# Nanobody swaps against a DUF3781 domain-containing protein

The target was a DUF3781 domain-containing protein from Flavobacteriales: MKNYKKELIDKIGYTELVYGRIKKKLTLDFTNDKIEELILAIISETDEHDFIKTGKNIYITDNIRNIRLTINSYTNRIITADKLNKIKNAKNKQIS

The starting nanobody, numbered sequentially along its chain, was: QVQLQESGGGLVQPGGSLRLSCTASESILAIRAVGWYRQISGKERELVARIGIGTGSTDYSDSVKGRFTITRDNTKNTVYLQMNSLKRGDTAVYYCNAELFRSRKLIDIWGQGTQVTVSS

Structure prediction before any mutation:
Amino acid sequence: MKNYKKELIDKIGYTELVYGRIKKKLTLDFTNDKIEELILAIISETDEHDFIKTGKNIYITDNIRNIRLTINSYTNRIITADKLNKIKNAKNKQIS
Amino acid sequence: QVQLQESGGGLVQPGGSLRLSCTASESILAIRAVGWYRQISGKERELVARIGIGTGSTDYSDSVKGRFTITRDNTKNTVYLQMNSLKRGDTAVYYCNAELFRSRKLIDIWGQGTQVTVSS
């Protein structure tokens, strides 16, 4: 498939429950429209070569916003979004 | 609706410095890029400097490279333009611009502008 990023921007889908899940996981007081704007900003700004496909899922990581998106590659629906800080901090911690 | 408020403009002598601020009314996390454009009287707006919110990448017009620096502070929802070694040719109205998706299409949001005048 050529230019999957363009297809995602055009076709990414949201179930009703995913907005609440994303707001909770990212601790954002955003409207549903603002959530969609954020998701599209992250997808559009991430080099397609940096999309990670694992099984049916695509992971898109934005280190500056500290957000990772999880998208179903078969349906083009966003599954969730997660903060990266706790994951990054756990990997960098040293036992003293 | 996100709204942009510029500040920091004014009158300055050649060789002087000013710092412009652009503060968004909401979190800038959903914004792709924030930039400064300027409009010399009677001319079209032109890019001065732009920073990607998620990428951190900067872009400068050739006329300001080495003199102007764009930075962002996501916790304050603010983007700054540090303008050093100002020249009379930098006199213009400076506009903040935000690029974001609305209904799956990229759109621009503009501030009201702030005047920068470089004169002795």

Nothing here was measured: every structure and every effect on binding is a prediction.

Round 1. The starting nanobody was the first template, meaning the best design so far. The swap E99K reversed the charge of a CDR3 residue with no lasting target contact. With E99K in place, the target was predicted to be engaged about as well as by the template, which was kept. The lysine also stayed clear of the target, which probably explains why the charge mattered little.

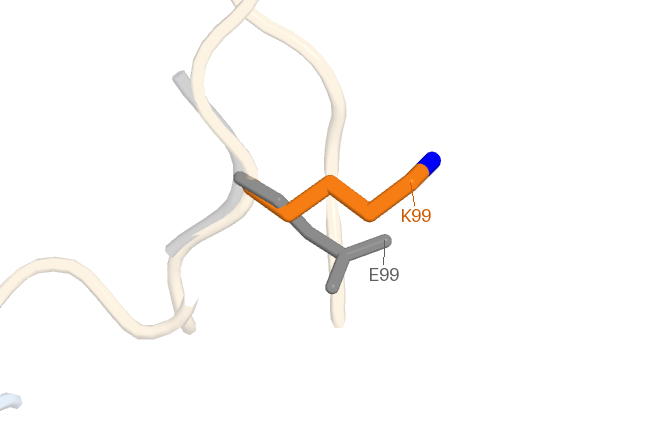
E99K, with the old side chain gray and the new one orange; target residues, blue in these close-ups, are too distant to appear. Throughout, dashed lines are the polar contacts of just the one model drawn; the text goes by what most predictions agree on, which may be fewer bonds.

Round 2. R32Q replaced a CDR1 arginine that lay against a target helix at A41, S44 and E45, hydrogen-bonding to S44 and forming a salt bridge with E45. The variant's predicted binding fell far short of the template's. No reliable binding arrangement emerged, suggesting that a shorter, neutral amide could not stand in for arginine.

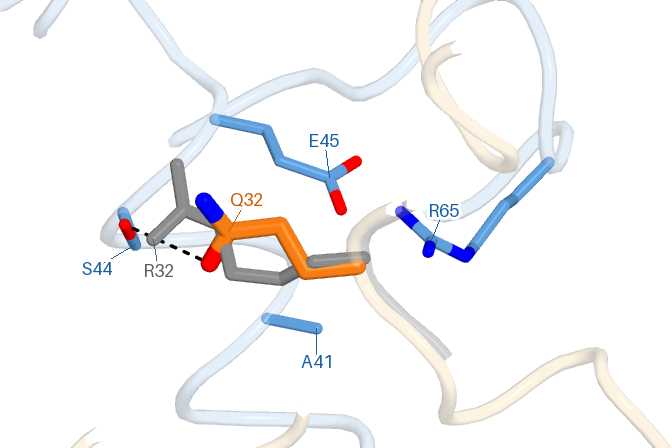
R32Q beside target A41, S44, E45 and R65.

Round 3. R32S put a small hydroxyl side chain in place of the same helix-contacting arginine. It seemed to diminish predicted affinity. Serine hydrogen-bonded to target E45 but gave up the salt bridge and the contacts with A41 and S44, apparently too much for that bond to replace.

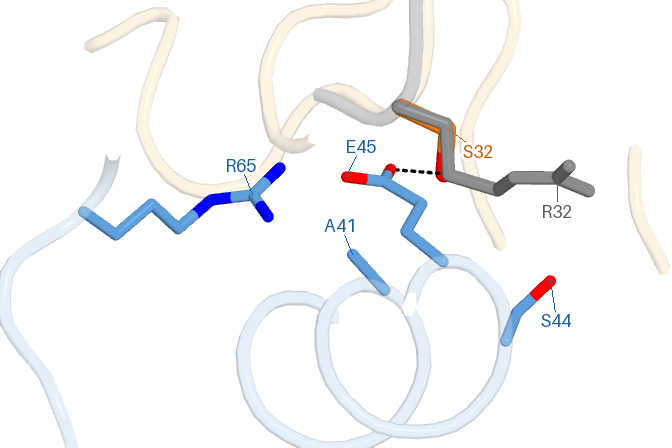
R32S with target A41, S44, E45 and R65.

Round 4. R32F exchanged that arginine, the partner of target S44 and E45, for an aromatic ring. The modelled complex seemed far more loosely bound, and the nanobody could not be placed with confidence. Phenylalanine offers bulk but neither charge nor a side-chain hydrogen-bond donor, so it probably suited these polar neighbors poorly.

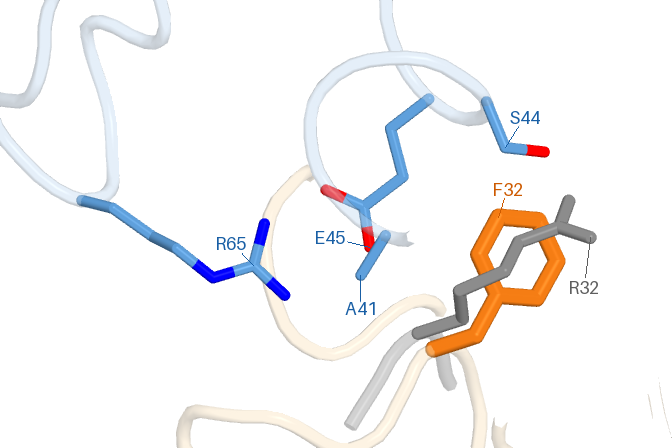
R32F near target A41, S44, E45 and R65.

Round 5. R32N tried a short amide at the same site on the target helix. When it was introduced, the predicted complex was much weaker, with no dependable geometry. The template kept R32, whose combination of reach, charge and hydrogen bonding was probably what every replacement lacked. Why serine cost less than the amides was unclear.

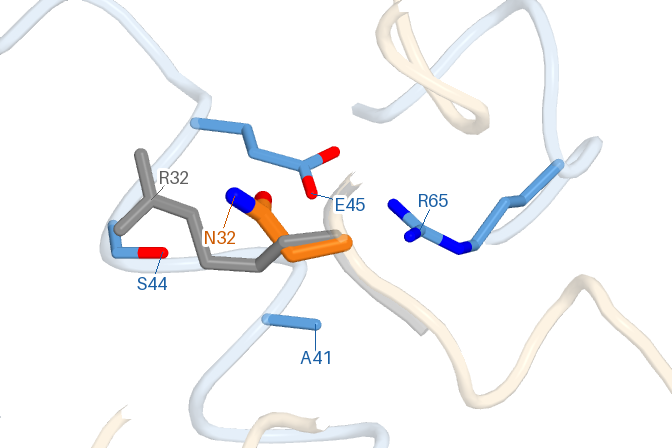
R32N laid onto the earlier design's pose, with target A41, S44, E45 and R65.

Round 6. G56N added a side chain to a CDR2 glycine that had no persistent target contact. The computed binding call was a gain, and the variant became the template. The asparagine rested against I64 in a target loop, so the benefit plausibly came from covering a little more surface.

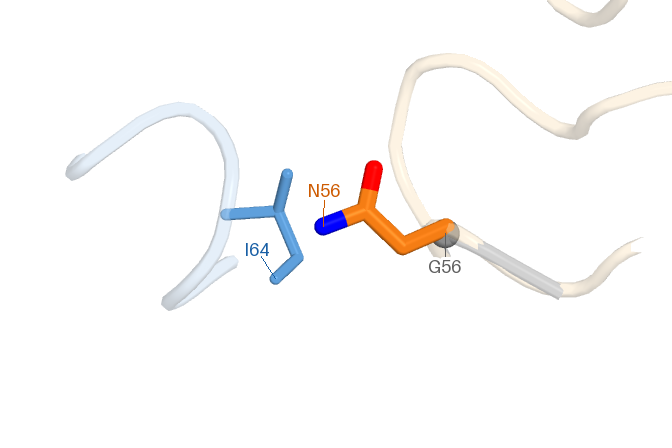
G56N next to target I64.

Round 7. L100V shortened a CDR3 leucine that only grazed target E37. With it in place, modelled engagement matched the template's, and the swap was not kept. Valine made no lasting contact. Binder S27 gained a backbone hydrogen bond to target K34, while binder R32, N56 and F101 lost contact with target A41, I64 and I9, respectively. These shifts may have offset one another.

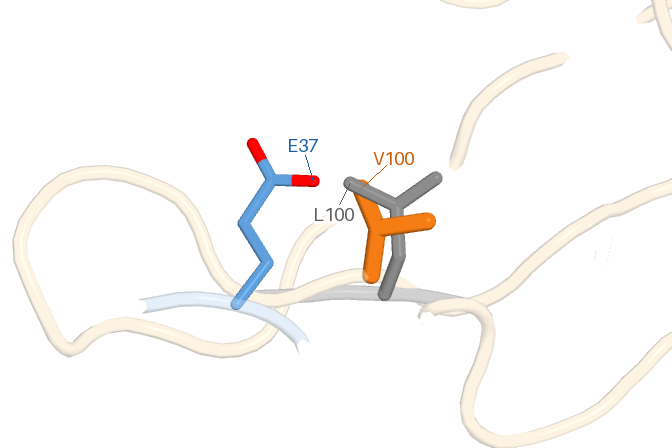
L100V alongside target E37.

Round 8. I53P placed proline at a CDR2 position that brushed target I64 and R65. The variant's computed binding greatly underperformed the template's, and its placement was uncertain. Such light contacts hardly explained the loss. More likely, proline's constrained ring and missing backbone NH disturbed the shape of CDR2.

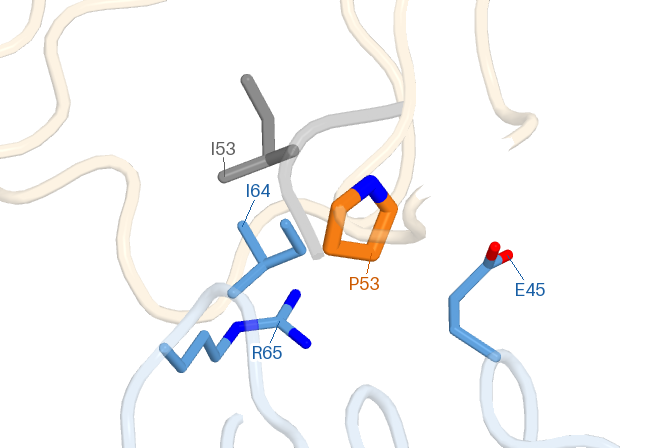
I53P with target E45, I64 and R65.

Round 9. I31F enlarged a CDR1 residue whose backbone hydrogen-bonded to target R65. The swap seemed to enhance predicted affinity and joined G56N in the template. The R65 bond remained, and the ring added no steady contact itself. Nearby, binder E26 settled against target K34, though close to the like-charged E37, and binder S27 gained a backbone hydrogen bond to K34. Binder L29 lost contact with target L38. The ring may have helped indirectly by reseating CDR1.

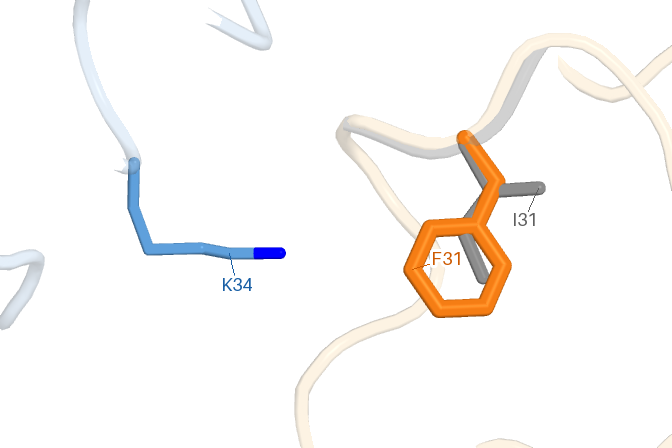
I31F near target K34.

Round 10. F101Q made a polar residue of the CDR3 phenylalanine that nestled against target I9, L40, A41 and S44. With F101Q, the predicted complex seemed far looser, and no trustworthy arrangement was found. That patch is mostly nonpolar, so an amide was probably a poor substitute for the ring.

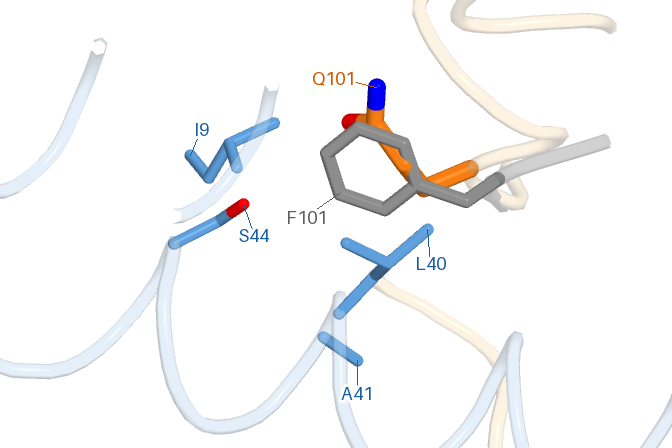
F101Q among target I9, L40, A41 and S44.

Round 11. G54N gave a side chain to a CDR2 glycine lying lightly against target E45, D62, I64 and R65. When it was introduced, the computed complex was much weaker and its geometry unresolved. There may have been no room for a side chain, or the loop may have needed backbone angles that glycine adopts most easily.

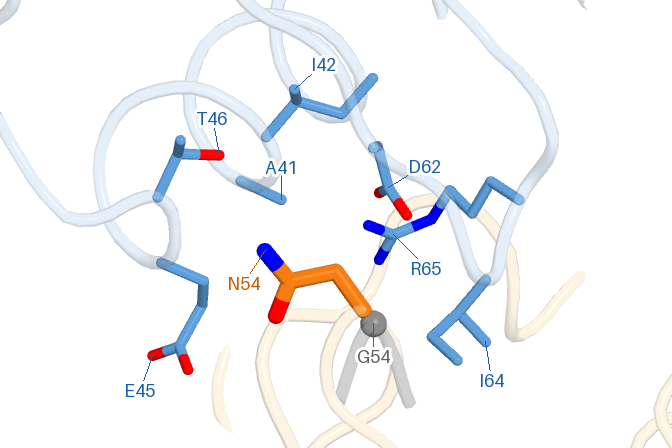
G54N surrounded by target A41, I42, E45, T46, D62, I64 and R65.

Round 12. E26D shortened the CDR1 glutamate that leaned on target K34 and formed a salt bridge with it, while sitting near the negative E37. The predicted binding call was no change, and the template retained E26. Aspartate preserved both interactions with K34 and no longer approached E37. Either acid apparently served, and easing the possible repulsion brought no clear benefit.

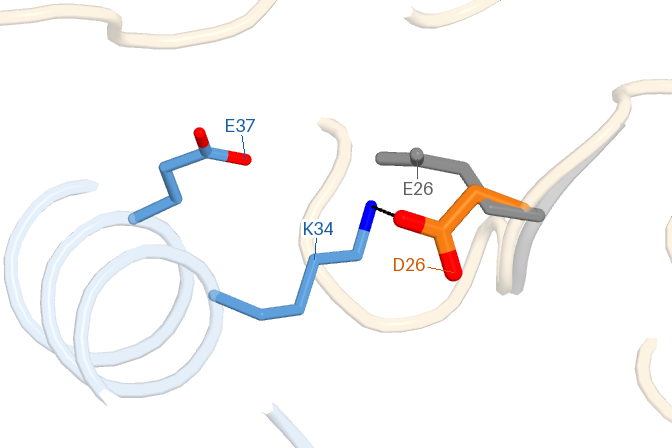
E26D with target K34 and E37.

Round 13. F31H put a smaller, more polar ring at the CDR1 position whose backbone bonded to target R65. With histidine in place, the target was predicted to be engaged less well than by the template. The R65 bond survived, but binder S27 lost its backbone hydrogen bond to target K34. Phenylalanine may have supported the loop better than either histidine or isoleucine, although round 7 had gained that S27 bond without a net benefit.

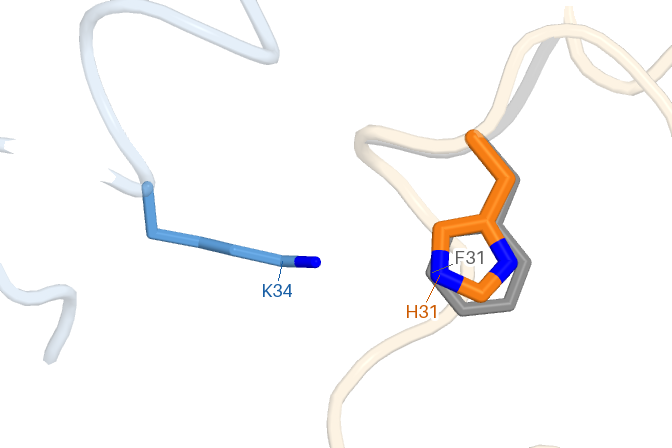
F31H close to target K34.

Round 14. F101L traded the ring covering target I9, L40, A41 and S44 for a branched, nonpolar side chain. The variant's modelled binding lagged far behind the template's. Leucine reached only L40. Binder R32 and R104 also lost contact with target S44 and L40, respectively, although binder G54 gained a backbone hydrogen bond to target E45. Hydrophobicity alone was apparently insufficient.

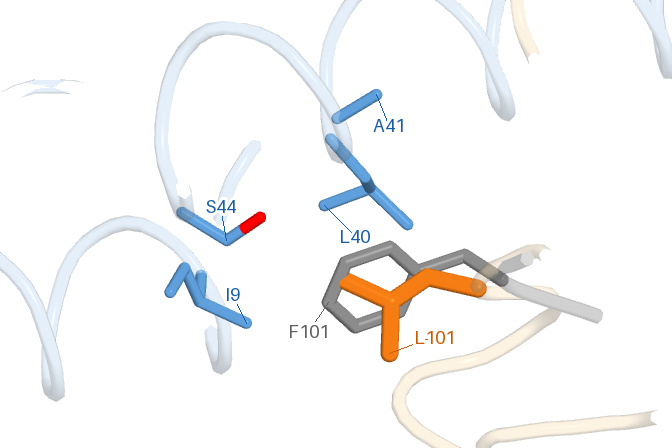
F101L facing target I9, L40, A41 and S44.

Round 15. F101M offered the same target patch a flexible, nonpolar chain in place of the ring. It seemed to diminish predicted affinity sharply. Methionine likewise touched only L40, and binder R104 lost its packing against target I12 and L40. The broad, flat ring probably both spanned the patch and helped position the rest of CDR3.

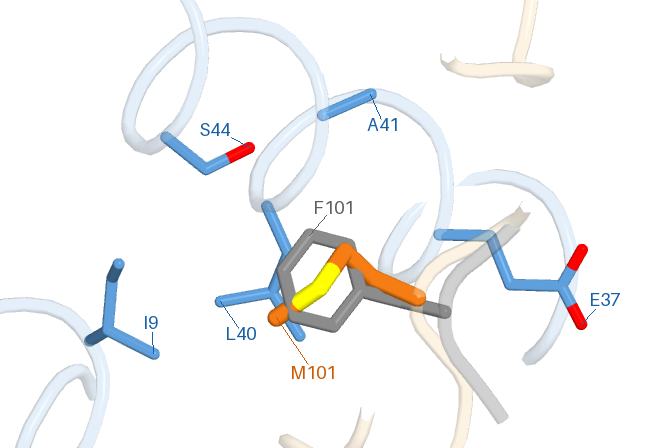
F101M with target I9, E37, L40, A41 and S44.

Round 16. F101P replaced that same patch-spanning phenylalanine with proline. The computed complex seemed far more loosely bound, and no credible docking resulted. Proline presumably lacked the reach to cover the patch and may also have bent the loop. The template kept F101.

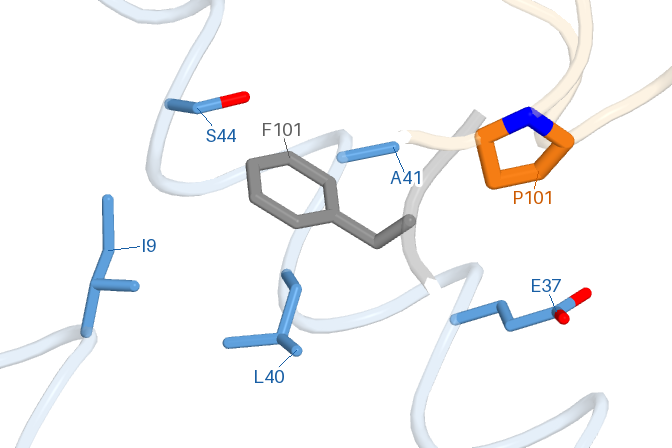
F101P beside target I9, E37, L40, A41 and S44.

Round 17. S57P changed a CDR2 serine with no stable target contact. When it was introduced, the predicted complex was tighter, and the swap entered the template. Proline made no steady contact either, but binder T55 gained hydrogen bonds involving its own backbone and that of target E45, and came to rest against target D62. Binder R32 lost its E45 salt bridge and its packing against target S44, while binder R104 lost its packing against target I12. Proline may have stiffened CDR2 in a shape favorable enough to outweigh those losses.

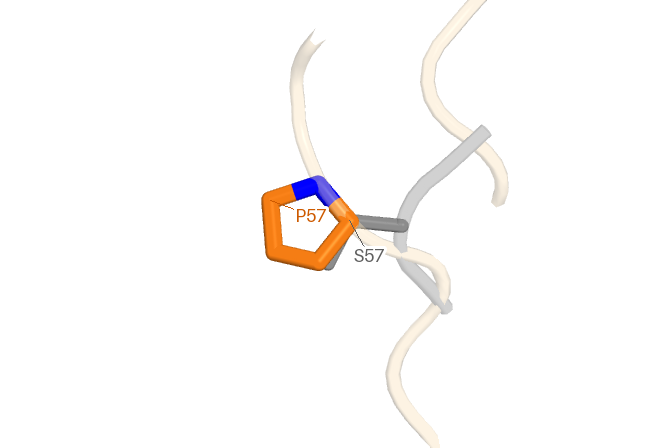
S57P, with no target residue near enough to be drawn.

Round 18. R104M replaced a CDR3 arginine that hydrogen-bonded to the backbone of target I9, D10 and I12 and lay against L40. The modelled binding call was a loss, so R104 stayed. Methionine preserved the L40 contact but could not donate hydrogen bonds to backbone carbonyls, which was the likely cost.

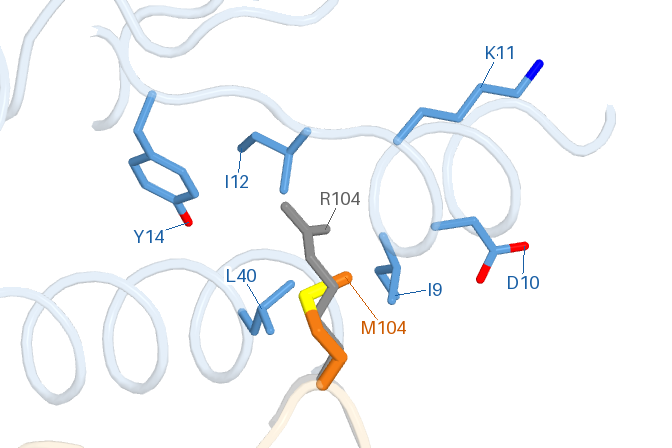
R104M with target I9, D10, K11, I12, Y14 and L40.

Round 19. G54R put a long, positive side chain on the CDR2 glycine that skimmed target E45, D62, I64 and R65. With it in place, predicted engagement was far poorer than the template's. Arginine touched target E45 and T46 and hydrogen-bonded to the E45 backbone, but approached the like-charged K5. Binder T55 lost its bonds to E45 and its contact with D62. Together with G54N, this suggested that a side chain here disrupted the fit of CDR2.

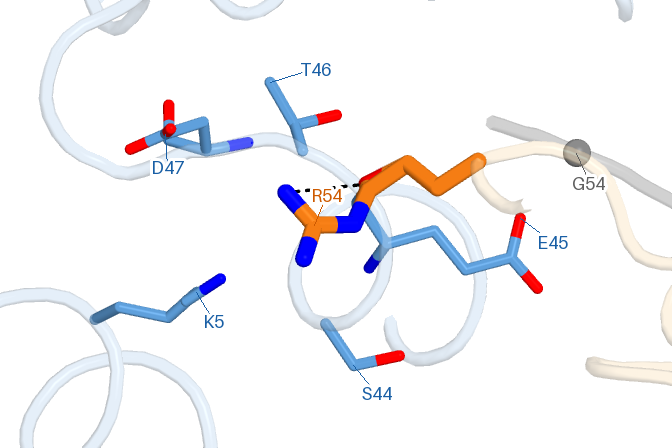
G54R, with the old binder laid onto the new pose, near target K5, S44, E45, T46 and D47.

The best design was the template from round 17, I31F+G56N+S57P. It had a confidently modelled interface and was predicted to bind far better than the starting nanobody: QVQLQESGGGLVQPGGSLRLSCTASESILAFRAVGWYRQISGKERELVARIGIGTNPTDYSDSVKGRFTITRDNTKNTVYLQMNSLKRGDTAVYYCNAELFRSRKLIDIWGQGTQVTVSS

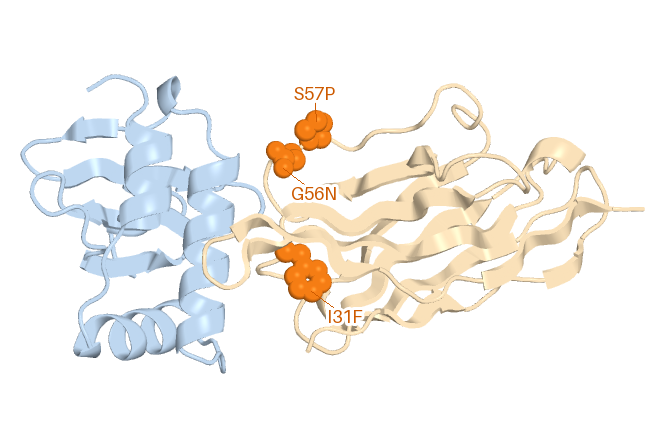
The whole final complex, with the target pale blue, the binder pale orange and the side chains that differ from the start as orange spheres.

For this target, the predictions favored a binder that covered the helix running from K34 to E45. At binder position 101 they favored phenylalanine over target L40, A41 and S44. They favored arginine at 32, against target A41, S44 and E45, even though its salt bridge proved dispensable, and arginine at 104, bonding to the target backbone at I9, D10 and I12. Either acid at 26 paired with target K34. Binder S27, L29, A30 and R102 also contributed contacts, the last a salt bridge to target E37, but were never swapped.

The predicted gains came from around these anchors: phenylalanine at 31 and proline at 57, which probably shaped their loops, and asparagine at 56, whose contact with target I64 was no longer evident in the final model. The predictions argued against replacing R32, F101 or R104, adding a side chain at G54, and placing proline at 53 or histidine at 31.